Q: The target is a GrpB family protein: MRADLGLRRGIVDIAPASDSWARAFVDVHATLASNAPASVIAIEHIGSTSVPGLDAKPILDVLIGVRSGAEMSSLDDWLIGHGMLLRGNADGIRPDRMYGYELEPMIRLANVHVLEHGDADWRRYLAFRNHLRTNPADRDAYGILKRRLAAQHPDDRLAYIDGKESFILPRRGR

The starting minibinder is: MLLELSMGGFIELDLEKAKVLKVDRSGNYYFITYKLEDGIILFVNYKEDKNGELVAYDAFTEEMAKKFHLDIW

Modelled complex:
């Protein structure tokens, strides 16, 4: 029913790769695109659930590109109207404006990231995705790394994130 | 008050001792930045309920915010 999505915040659990994640994104894309503001240039599936055959935390990551960084907050009513919770950009520490979609409080099904289309962070998210989609050896190595980190840190997502850094940074471009 | 952090774990927010550094608003959403007594910078997101009361739904430290980029990779 839920395309096998959902994870309580802070829990690190790696699900087997599932074709249902791509199908869930198709539905999310169709829903968002049906009434997207004119400033929206692209809506992309990113993160590990966008890579066929890659085991991942069962949380969709959606990347939305706007034509200008100054227009990021203009998407709030649209995304909140679709049931998103506004997370923001941590007073500018993060380059993206973030939203979360939760079925119940603290059970996250999707993260939505808004960036200016084509800027460096936009390109890095897609480059990493595209790298894993076209490099099965790295995809499989990343799956193994993530499962090891999840076993070591089942309720410490920050430590899990820290353990992934040396794999991610060389493979996402500049 | 005791807040559950966005990436797991809990943090104590003592409203009498914490310093409010910034308040931003978007519709019914409030984003308040605090400096805690131990120097930690804490971001707390609130949503105003039907009674006008602010209800926290997300909290994260400056350290967590810097790591969010890596969580989606």
């Amino acid at each position: 029913m839920r395309a096998d999505l959902g994870l309580r915040r802070g829990i690190v659990d790696i699900a087997p790769a599932s074709d249902s994640w791509a199908r869930a994104f198709v539905d999310v894309h169709a829903t968002l695109a049906s009434n997207a503001p004119a400033s929206v240039i692209a809506i992309e599936h990113i993160g590990s659930t966008s890579v066929p055959g890659l085991d991942a935390k069962p949380i969709l990551d959606v990347l939305i590109g706007v034509r200008s960084g100054a227009e990021m907050s203009s998407l709030d009513d649209w995304l909140i109207g679709h049931g998103m919770l506004l997370r923001g950009n941590a007073d500018g520490i993060r380059p993206d404006r973030m939203y979360g979609y939760e079925l119940e409080p603290m059970i996250r099904l999707a993260n939505v990231h808004v960036l200016e289309h084509g800027d460096a962070d936009w390109r890095r998210y897609l480059a990493f995705r595209n790298h894993l989609r076209t490099n099965p050896a790295d995809r499989d190595a990343y799956g193994i790394l993530k499962r090891r980190l999840a076993a070591q840190h089942p309720d410490d997502r920050l430590a899990y994130i820290d353990g992934k850094e040396s794999f991610i940074l060389p493979r996402r471009g500049r | 008050m005791l807040l559950e952090l966005s990436m797991g774990g809990f943090i104590e927010l003592d409203l009498e001792k914490a310093k409010v550094l910034k308040v931003d608003r978007s519709g019914n959403y409030y984003f308040i930045t605090y400096k805690l007594e131990d120097g930690i910078i804490l971001f707390v997101n609130y949503k105003e309920d039907k009674n006008g009361e602010l209800v926290a739904y997300d909290a994260f430290t400056e350290e967590m915010a810097k790591k969010f980029h890596l969580d989606i990779w």

All structures and binding effects here are computed predictions, with nothing measured in a lab.

What does F43Y do on the binder's fifth strand?

A: It is predicted to be harmless, with no real gain, so the baseline stays. Either ring rests against target A90 and I93, and tyrosine's added contact with target D91 brings no evident benefit.

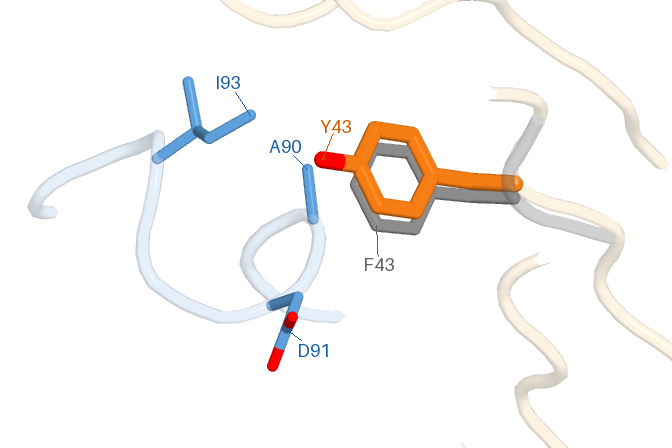
F43Y beside target A90, D91 and I93, with the old side chain gray, the new one orange and target residues blue. Throughout, dashed lines are the polar contacts of just the one model drawn; the text goes by what most predictions agree on, which may be fewer bonds.

Q: And F68W, in the binder's helix?

A: The calculation is indifferent, and F68 remains. Phenylalanine lies against target R87 and R94, while tryptophan keeps only R94. Either aromatic seems acceptable.

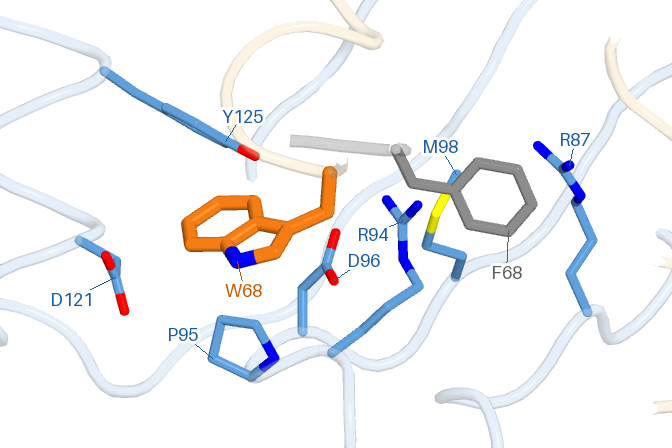
F68W near target R87, R94 and M98.

Q: What about Y29Q on the fourth strand, together with H69W in the helix?

A: This design comes out ahead in the prediction and becomes the baseline. Glutamine keeps tyrosine's contact with target I80 and trades packing against target L86 for a hydrogen bond to its backbone. Histidine touches target P95, whereas tryptophan reaches Y125, I168 and R172. The larger ring plausibly buries more surface, but this pair cannot separate the credit.

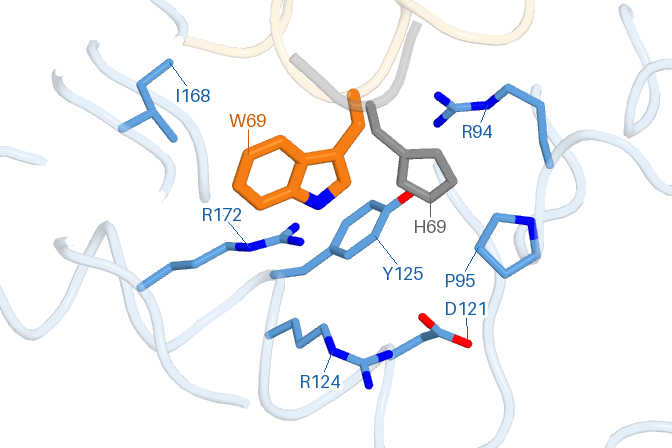
H69W among target P95, Y125, I168 and R172.

Q: How does D24E fare on the third strand?

A: It comes out level and is not kept. Aspartate has no steady partner, while the longer glutamate forms a salt bridge with target R97 but also approaches the target's negative D76. Attraction and repulsion may cancel.

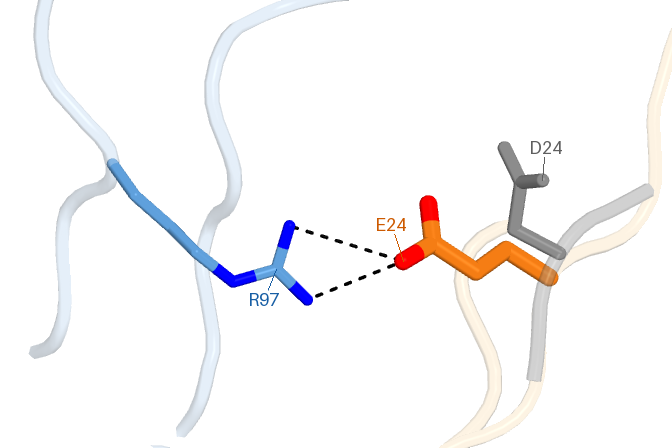
D24E beside target R97.

Q: What happens with E4Q on the first strand?

A: The swap is predicted to be harmless, and the baseline keeps E4. Glutamate sits against target M106; glutamine only grazes it and target R9. The negative charge appears dispensable.

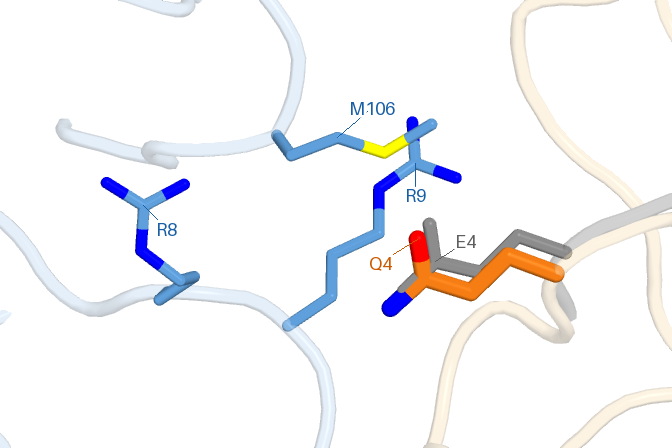
E4Q near target R8, R9 and M106.

Q: And F60Y on the sixth strand?

A: The prediction hardly moves, so F60 stays. Both rings cover target R87 and A90. Tyrosine adds a hydrogen bond to the R87 backbone, which may only repay the cost of taking its hydroxyl out of water.

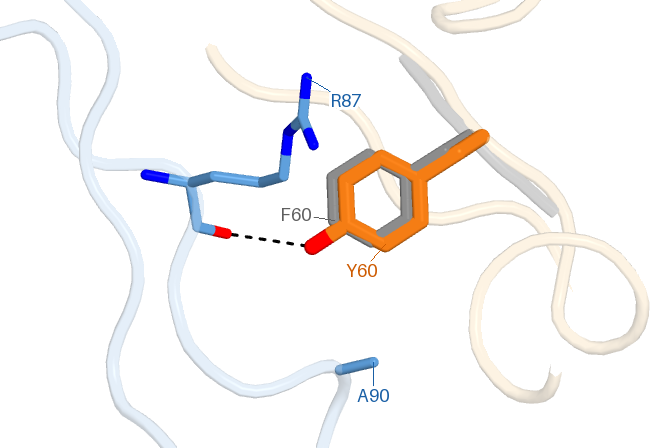
F60Y with target R87 and A90.

Q: What does A65G do in the helix?

A: It is disfavored by the calculation and dropped. Alanine only brushes target A90, I93 and R94, and glycine loses the I93 contact. Binder F43 also leaves target I93, and binder W69 leaves target Y125. Glycine's flexibility may loosen the helix and unsettle nearby packing.

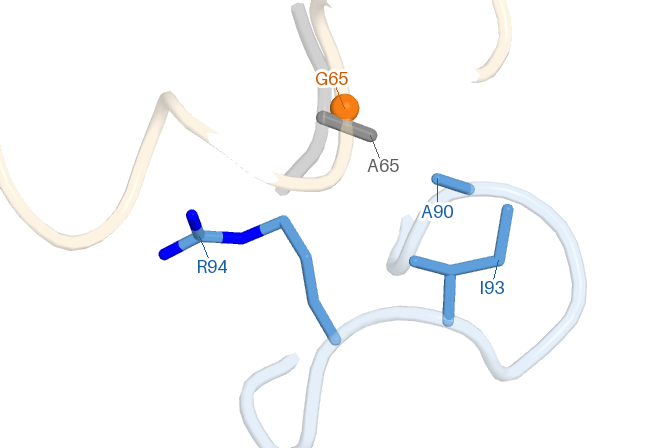
A65G near target A90, I93 and R94.

Q: How about M7L, in a binder loop?

A: Leucine is predicted to be helpful and joins the baseline. Both side chains nestle against target R157, L158 and I161, so the contacts don't explain the gain. Perhaps the less flexible leucine gives up less freedom on binding.

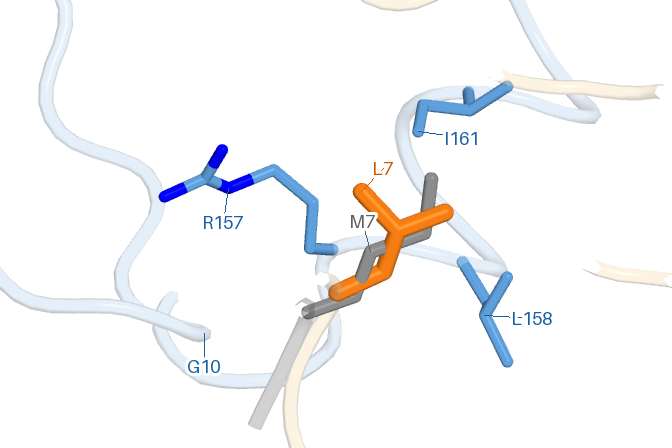
M7L beside target R157, L158 and I161.

Q: What comes of pairing F68M and W69R in the helix?

A: The design falls far behind in the prediction, and neither swap is kept. Methionine replaces phenylalanine's packing against target R87 and M98 with a backbone hydrogen bond to target R94. Arginine also settles on R94, abandoning tryptophan's contacts with target Y125, I168 and R172. Losing both rings and adding positive charge near target arginines could each contribute.

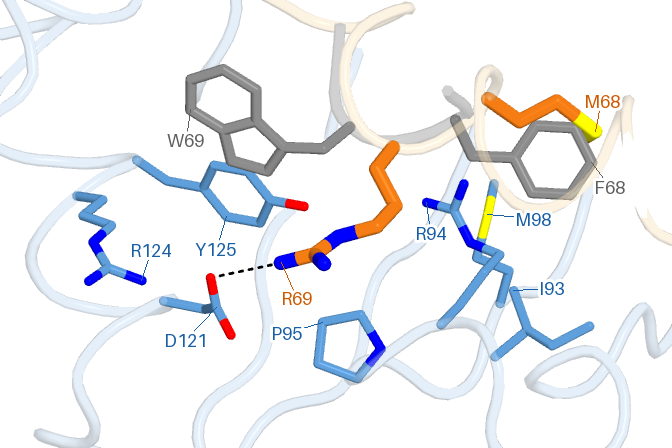
F68M and W69R among target R94, M98 and Y125.

Q: And W69Y by itself?

A: It is predicted to be harmful, so tryptophan stays. Tyrosine still meets target Y125 and R172 but misses I168, and binder I72 loses touch with target I46. This patch seems to suit the broader, more hydrophobic ring system.

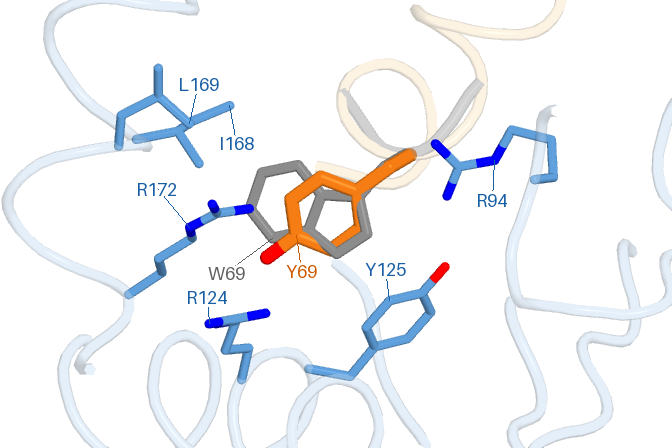
W69Y near target Y125, I168 and R172.

Q: Back on the fifth strand, what about F43L?

A: The calculation strongly disfavors it, and F43 remains. Phenylalanine spans target A90, D91 and I93, while leucine reaches only A90. Binder Q29 also loses its contacts with target I80 and M84. Since tyrosine is tolerated here, this target loop probably needs a flat aromatic face.

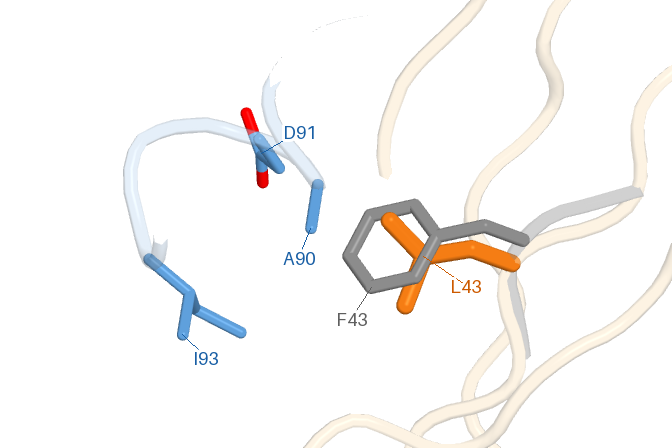
F43L beside target A90, D91 and I93.

Q: What does F68M do alone?

A: It comes out behind in the prediction and is set aside. Methionine holds on to target M98 but loses R87, as does binder F60. Tryptophan at 68 also gives up R87 without a penalty, so aromatic bulk may matter more than that particular contact. The setback is smaller than with W69R included, suggesting that arginine adds harm of its own.

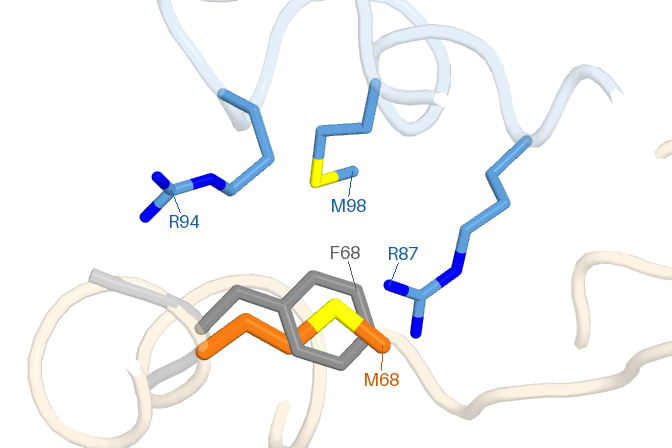
F68M with target R87, R94 and M98.

Q: And E62A with W69H, both in the helix?

A: Together they are predicted to be very harmful, leaving the baseline unchanged. Alanine barely reaches target I93, where glutamate rests. Histidine only skims target R94, Y125 and R172 and misses I168. That fits a need for a large ring at 69, though E62A may share the blame.

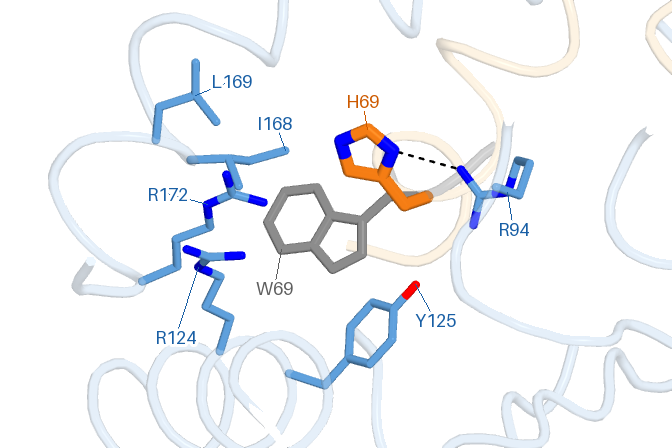
W69H among target R94, Y125, I168 and R172.

Q: How does F31V fare on the fourth strand?

A: Valine is favored by the calculation and enters the baseline. Both residues touch target L86. Elsewhere, binder D58 gains a salt bridge to target R108, and binder L70 loses contact with target I168. Valine's branched shape generally suits strands, which may help, but the local contacts give no clear reason.

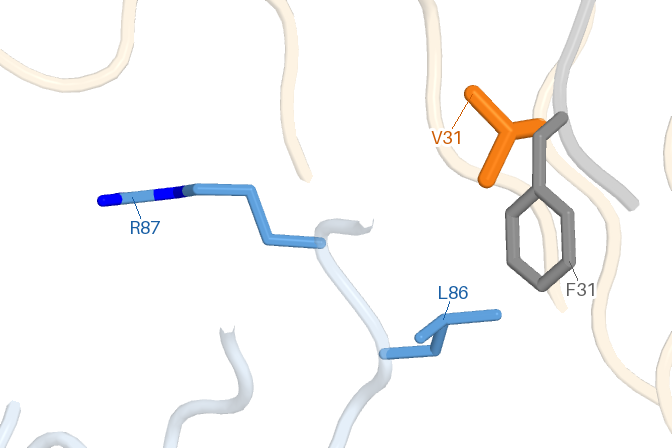
F31V beside target L86 and R87.

Q: What about L7R in the loop?

A: It comes out far behind in the prediction, so leucine stays. Arginine still lies against target R157 but loses L158, and it brings positive charge close to target R87 and R157. Repulsion and lost hydrophobic packing are the likely causes. Binder F68 also slips from target M98, and binder W69 from target R94 and I168.

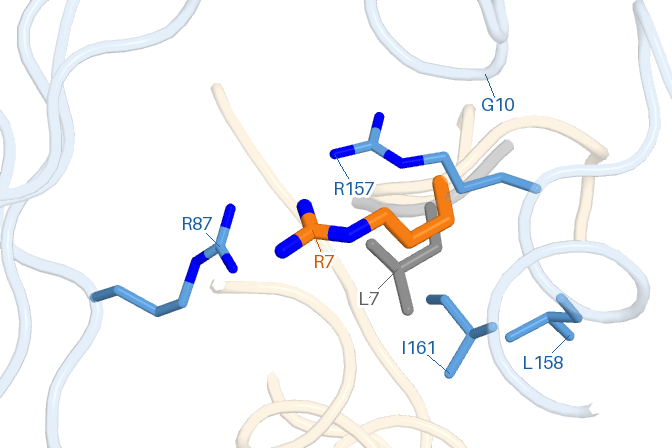
L7R near target R87, R157 and L158.

Q: Which design is best overall?

A: The one carrying M7L, Y29Q, F31V and H69W. It is far ahead of the start in the prediction, with a confidently modelled interface.

Its sequence is: MLLELSLGGFIELDLEKAKVLKVDRSGNQYVITYKLEDGIILFVNYKEDKNGELVAYDAFTEEMAKKFWLDIW

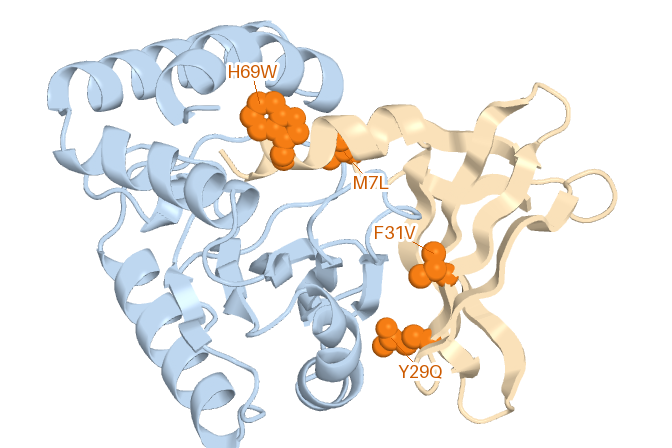
The final complex, with the target pale blue, the binder pale orange and side chains that differ from the start as orange spheres.

Q: What does this target want from a binder?

A: The predictions favor aromatic rings at binder position 43, against target A90 and I93, and at 68, beside target R87 and M98. At 69 they favor tryptophan, reaching target I168 and R172. They prefer leucine at 7, against target R157 and L158, and valine at 31, against target L86. Glutamine at 29 hydrogen bonds to the target backbone, though its own contribution is unresolved.

The modelled interface also draws on binder residues that no swap tests. D58 pairs with target R9, R87 and R108, and D71 with target K57 and R157. I72 lies against target H113 and Y125, and W73 against target F128 and Y142.

The calculations argue against arginine at 7, glycine at 65 in the helix, non-aromatic replacements at 43 or 68, and a smaller ring or arginine at 69. Extra polar groups or contacts at 24, 43 and 60 bring no predicted advantage.